The target was a Trm112 family protein from Pirellulaceae, with the sequence: MIDEKLLKWVRCPITGQNLHPADDSLLTALNEKISAGDLRDRSDQLVGESLQGGLVSENAEYLYPVRGGIPSLVADAAIELGD

Its binding site comprised the N-terminal helix, the adjoining loops and a stretch near the C-terminus. The starting design was a three-helix minibinder of 74 residues: SSEEEIRRLQYKVVIDYPYSVIAERTGRTTREIRRKYRDKEESLIELLESLENSEEDYTADEVEEIILEEIKNL

In silico complex, binder last:
């Protein structure tokens, strides 16, 4: 898991907004979609591994996967969050 | 240890945002900027370690500015 100090220092690569950890209900919902083969990232690639965590932009538009404590902070890896 | 490797990768993630700022300003990709400064990466990681270990509570804006200034001096 990324350190709390380090979380303060990362930014959304699309908007420049601060990021905060995804809550468990969001991760569960996304992981159900991943399990069903129904989740794609912004590069239109299937997300094939379950999420151990995520970083969510302030406007709740984007989630960046966190796996093994490492966030994928690139625009292509972002998961667009719906309504 | 694997924890040390994970933390090192986390520092690299923090550095990528300042790299993206330079990329935008110069009309290049973040990957090109990361490659350009590959030989300086250890210095930037050591800088981040010192900021993390400091008693000061740096903001994201301050860390970005410190990294960008350090890059100018490398």
């Amino acid at each position: 898991m990324i350190d709390e100090k380090l979380l303060k220092w990362v930014r959304c690569p699309i908007t420049g907004q601060n990021l905060h950890p995804a809550d468990d209900s969001l991760l569960t919902a996304l992981n159900e979609k991943i399990s069903a083969g129904d989740l794609r990232d912004r590069s239109d690639q299937l997300v094939g591994e379950s999420l151990q965590g995520g970083l969510v932009s302030e406007n709740a538009e984007y989630l960046y996967p966190v796996r093994g404590g490492i966030p994928s902070l690139v625009a292509d890896a972002a998961i667009e969050l719906g309504d | 240890s694997s924890e040390e490797e994970i933390r090192r990768l986390q520092y690299k993630v923090v550095i990528d945002y300042p790299y993206s700022v330079i990329a935008e300003r110069t009309g290049r990709t973040t990957r090109e900027i990361r490659r350009k400064y590959r030989d300086k990466e250890e210095s930037l990681i050591e800088l981040l370690e010192s900021l993390e270990n400091s008693e000061e509570d740096y903001t994201a804006d301050e860390v970005e500015e410190i990294i960008l200034e350090e890059i100018k001096n490398l």

The site offered nonpolar side chains, including target I2, L6, W9, P13, I70 and L73, alongside the charged D3, K5, K8, R11 and R42. Below, residues belong to the binder unless assigned to the target. All structures and outcomes came from computational prediction, and none was measured.

## Candidate 1

Q10K/Y58L decreased predicted affinity relative to the starting design. In helix 1, Q10 had hydrogen-bonded to the backbone of target M1 and G69, whereas lysine kept only the bond to M1. In the loop before helix 3, L58 retained a backbone hydrogen bond to target W9 but lost the tyrosine's packing against it. Either loss may have contributed.

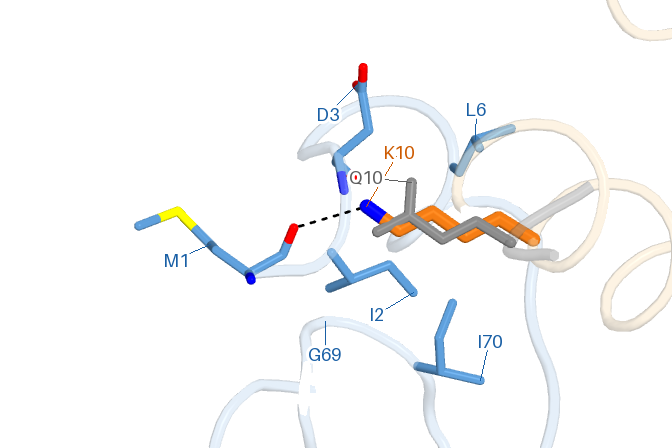
Q10K near target M1, I2, L6 and G69, with the old side chain in gray, the new one in orange and target residues in blue. The close-ups each come from a single predicted structure, whose polar contacts are dashed; the discussion ignores those that don't recur across predictions.

## Candidate 2

V13F/D57Q was expected to be a weaker binder. V13 in helix 1 had rested against target L73, and loop residue D57 had formed a salt bridge with target K8. The variant could not be placed reliably, so crowding by phenylalanine and loss of the charge pair remained conjectures.

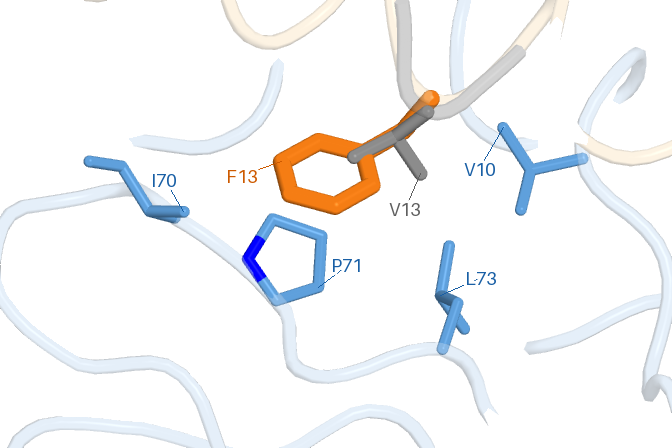
V13F beside target V10, I70, P71 and L73.

## Candidate 3

R7E/L51D/E64A was predicted to be severely damaging. R7 and E64 had formed salt bridges with target D3 and R11, respectively, while L51 in helix 2 lay against target W9. No dependable arrangement emerged, but new carboxylates facing an aspartate and a nonpolar ring were plausible liabilities.

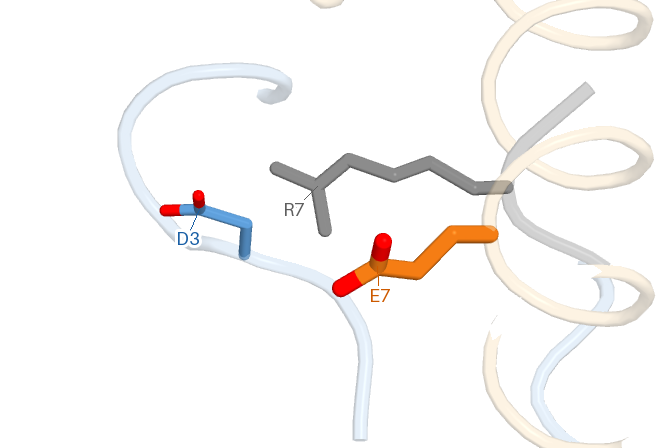
R7E shown with target D3.

## Candidate 4

With L48R/D57E/D61Q/V63A, predicted affinity fell sharply. L48 and V63, from helices 2 and 3, had both contacted target W9, while D57 and D61 paired with target K8 and R11. The new geometry was uncertain. Arginine and alanine probably degraded the tryptophan's nonpolar surroundings, and Q61 lacked the charge for a salt bridge.

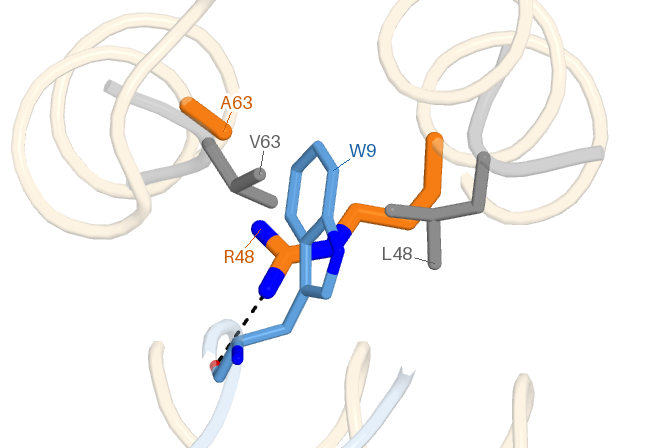
L48R and V63A around target W9.

## Candidate 5

L48K/S54G/V63T was far less likely to bind, by the model. It put charged and polar groups at positions that had touched target W9, and a flexible glycine where the S54 backbone had bonded to target K5. Poorer burial of the tryptophan was a reasonable inference, although the binding mode was unresolved.

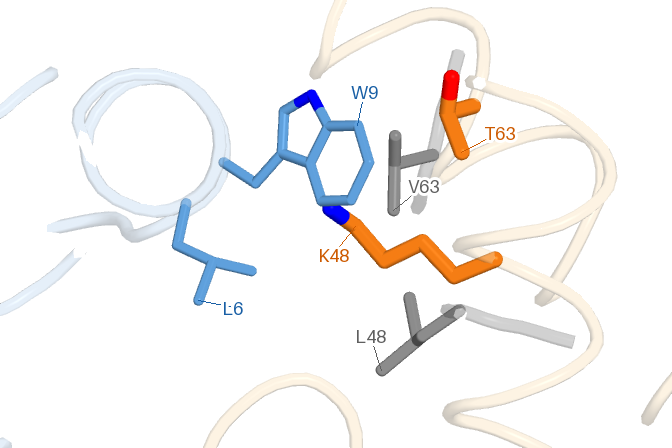
L48K and V63T, overlaid on the earlier design's pose, with target L6 and W9.

## Candidate 6

I6Q/V14N was predicted to bind much more weakly. In helix 1, I6 had contacted target I70, and V14 target W9. Polar amides presumably suited these hydrophobic partners poorly, but the model gave no trustworthy placement, and neither substitution was tested alone.

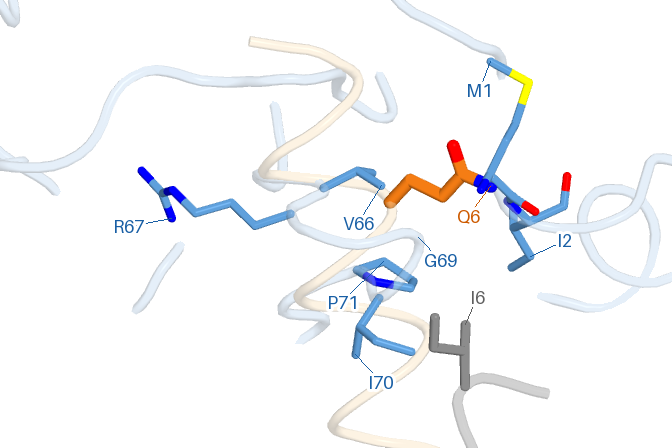
I6Q, superimposed on the earlier design's pose, near target M1, I2, I70 and P71.

## Candidate 7

Q10M/L48K/E52Y/E64Q caused a large decrease in predicted affinity. Methionine could not reproduce the side-chain hydrogen bonds of Q10, nor glutamine the salt bridge from E64 to target R11, and lysine again replaced a leucine facing target W9. Tyrosine removed a like charge near target D3, but any benefit was apparently outweighed. The new contacts could not be established.

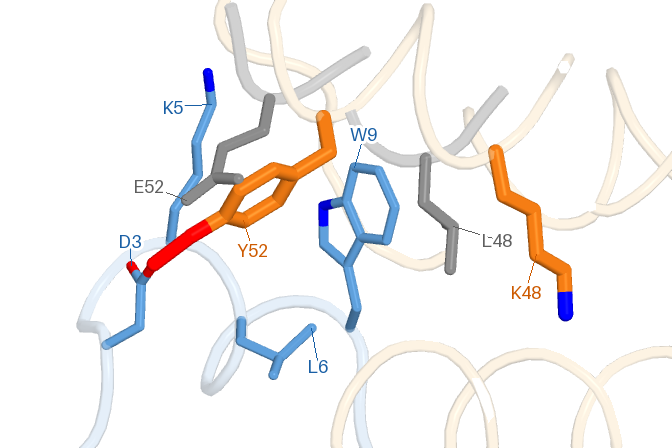
E52Y and L48K with target D3, K5, L6 and W9.

## Candidate 8

L9K/V13I/Y58V was predicted to be tolerated, with no clear change, so the starting design remained the running best. K9 still lay against target I70, and I13 reached target P71 as well as L73. V58 kept its backbone bond to target W9 but lost the side-chain packing. The gain and loss may have cancelled.

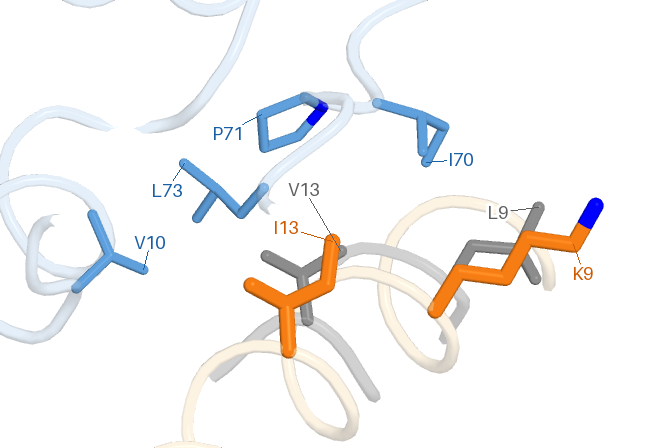
V13I and L9K beside target I70, P71 and L73.

## Candidate 9

R28L/E56K greatly increased predicted affinity and became the running best. Neither loop position had made a steady target contact, and afterwards K56 only grazed target K5. Elsewhere, Y17 gained packing with target V10 and a hydrogen bond to the target R11 backbone, R7 met target L6, and the bridge from D57 to target K8 disappeared. Direct contacts did not explain the gain; the altered loops may have reseated the binder.

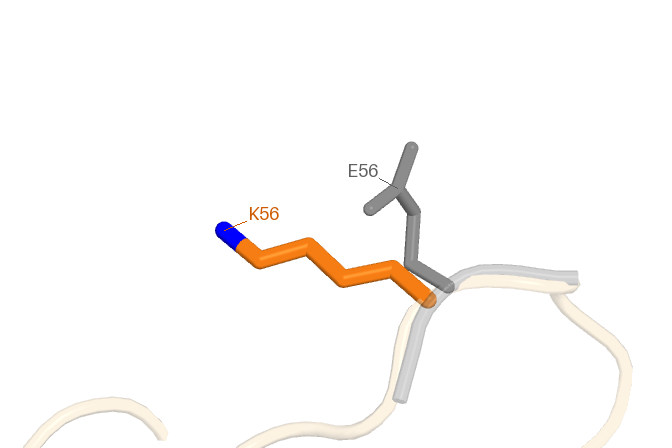
E56K, with no target residue near enough to be drawn.

## Candidate 10

Added to that design, P18N/R35N/E55G was predicted to be advantageous and was carried forward. None of these positions steadily touched the target before or after. Nevertheless, V13 gained contact with target I2, Y17 exchanged target L73 for P13, and Q10 bonded to the backbone of target M1 instead of G69, while R7 left target L6. Removing proline may have relaxed helix 1, although its effect was not isolated.

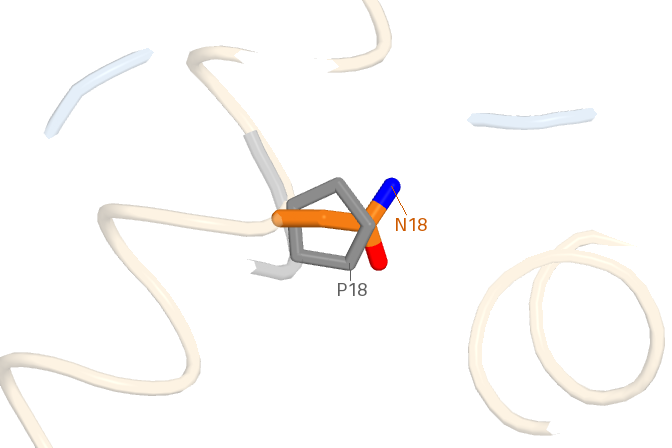
P18N, with no target residue within drawing range.

## Candidate 11

L48V/E52Q left predicted affinity essentially unchanged and was not retained. In helix 2, Q52 replaced a like-charge approach to target D3 with a hydrogen bond, and also engaged target K5 and L6. The shorter V48, however, only brushed target W9, and V14 lost its packing there. Better polar contacts may have offset poorer cover of the tryptophan.

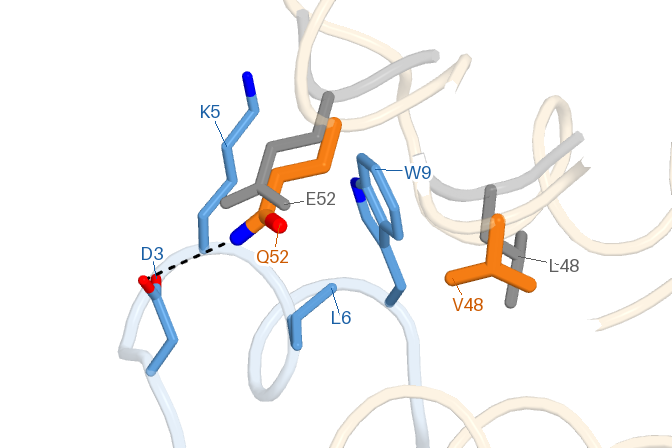
E52Q and L48V near target D3, K5, L6 and W9.

## Candidate 12

Q10F/V21R/A60L/D61E was expected to be a much weaker binder. F10 lay against target I2, L6 and L7 but gave up the bond to target M1, and R21 lost the valine's contact with target P13. In helix 3, L60 lacked the main-chain hydrogen bond between A60 and target K8, perhaps because its bulk prevented a close approach. E61 preserved the salt bridge with target R11.

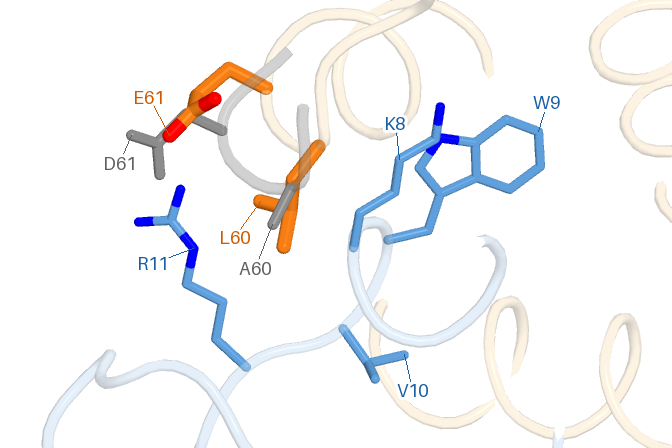
A60L and D61E alongside target K8, W9, V10 and R11.

## Candidate 13

Predicted affinity decreased with E24R/L48V/E52D/V63L. E24 in helix 1 had formed a salt bridge with target R42 and touched target A75; arginine instead bonded to the target P13 backbone. V48 and L63 still contacted target W9, and D52 paired with target K5. The lost bridge was a possible cause, as was the separation of Q10 from target M1 and I2.

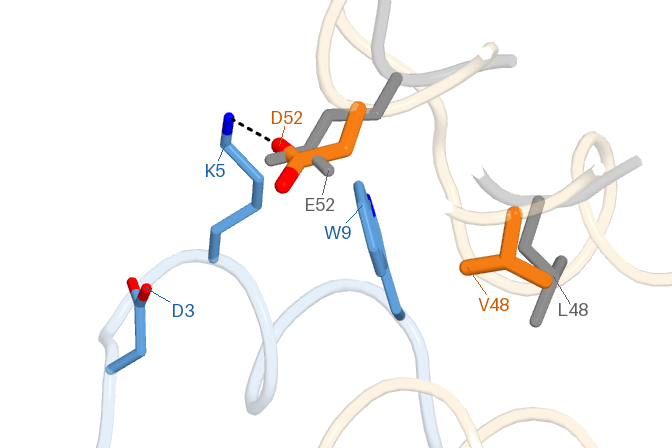
E52D and L48V with target D3, K5 and W9.

## Candidate 14

Q10S/E24D was predicted to bind more weakly. S10 bonded to the backbone of target D3 rather than M1 and no longer touched target I2. D24 lost target R42 and A75 despite keeping its charge, suggesting that reach mattered here. The main-chain bond from A60 to target K8 also disappeared.

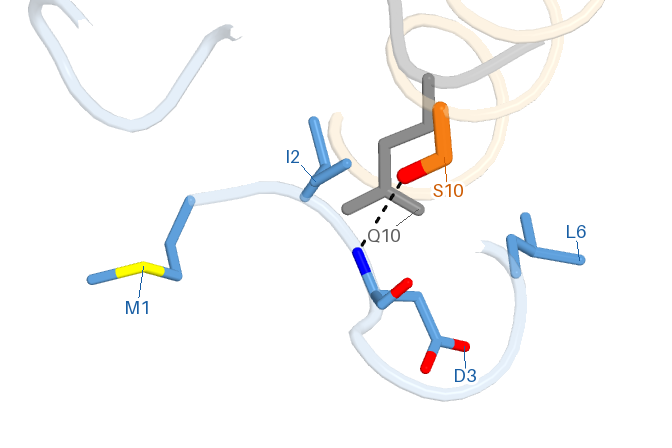
Q10S beside target M1, I2, D3 and L6.

## Candidate 15

By the model, L9D/T30A/E52S/A60L was less likely to bind. D9 set a carboxylate against the nonpolar target I70, and A30 lost the threonine's light contact with target V74 and D76. L60 again lacked the main-chain bond to target K8. Together, these changes may have outweighed the removal of a like charge near target D3 by S52.

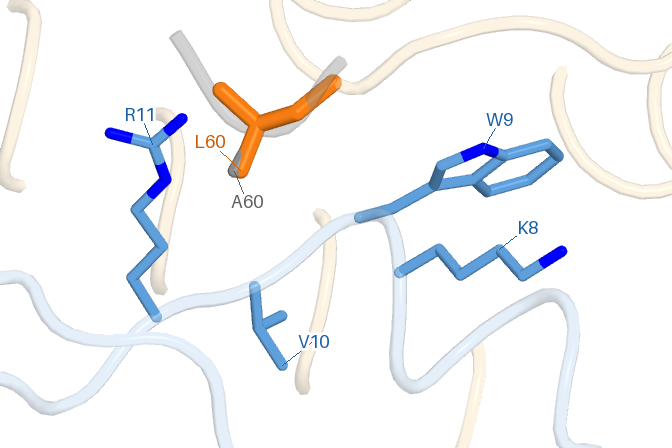
A60L next to target K8, W9, V10 and R11.

## Candidate 16

I6M/T26L/E49K/L74Q was predicted to bind more tightly and became the running best. None of the replaced residues had been in steady contact with the target, and of the new ones only M6 reached it, skimming target I70. Q10 gained a hydrogen bond to the target D3 backbone. These modest changes did not clearly explain the improvement.

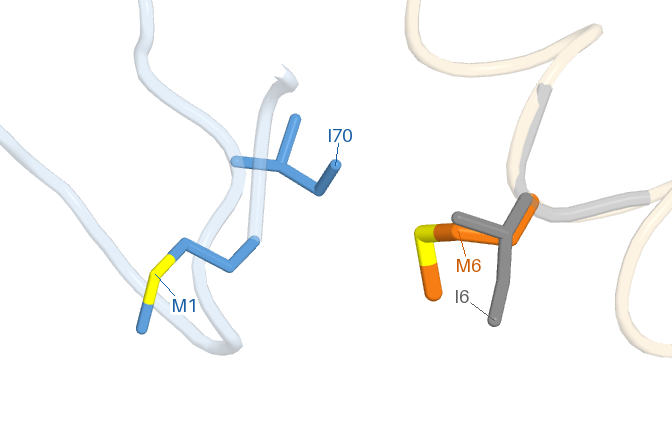
I6M near target M1 and I70.

## The resulting design and the target's preferences

The best design overall carried I6M/P18N/T26L/R28L/R35N/E49K/E55G/E56K/L74Q. It had a confidently modelled interface and far higher predicted affinity than the start. Its sequence was: SSEEEMRRLQYKVVIDYNYSVIAERLGLTTREIRNKYRDKEESLIELLKSLENSGKDYTADEVEEIILEEIKNQ

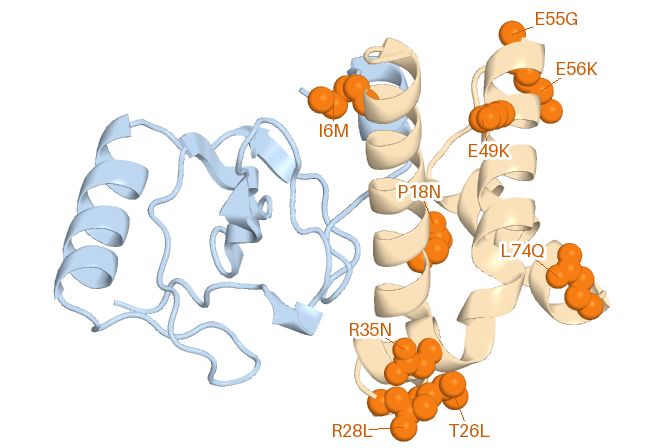
The final complex, with the target in pale blue, the binder in pale orange and side chains differing from the start as orange spheres.

The predictions favored a hydrophobic enclosure for target W9, built from V14, L48, L51, Y58, A60 and V63, with a small residue at position 60 apparently allowing the backbones to bond. Along helix 1, they favored a hydrogen-bonding glutamine at position 10, an aliphatic side chain at 13, and Y17 and V21 against target P13. R7, E24 and D61 supplied charges complementary to target D3, R42 and R11, respectively.

The changes to avoid, as inferred from combined substitutions, were polar or charged residues at positions 14, 48 and 51, leucine at 60, an aromatic ring at 13, and shortening or charge reversal of E24. Every predicted gain came from leaving the interface residues in place and altering positions without steady target contact.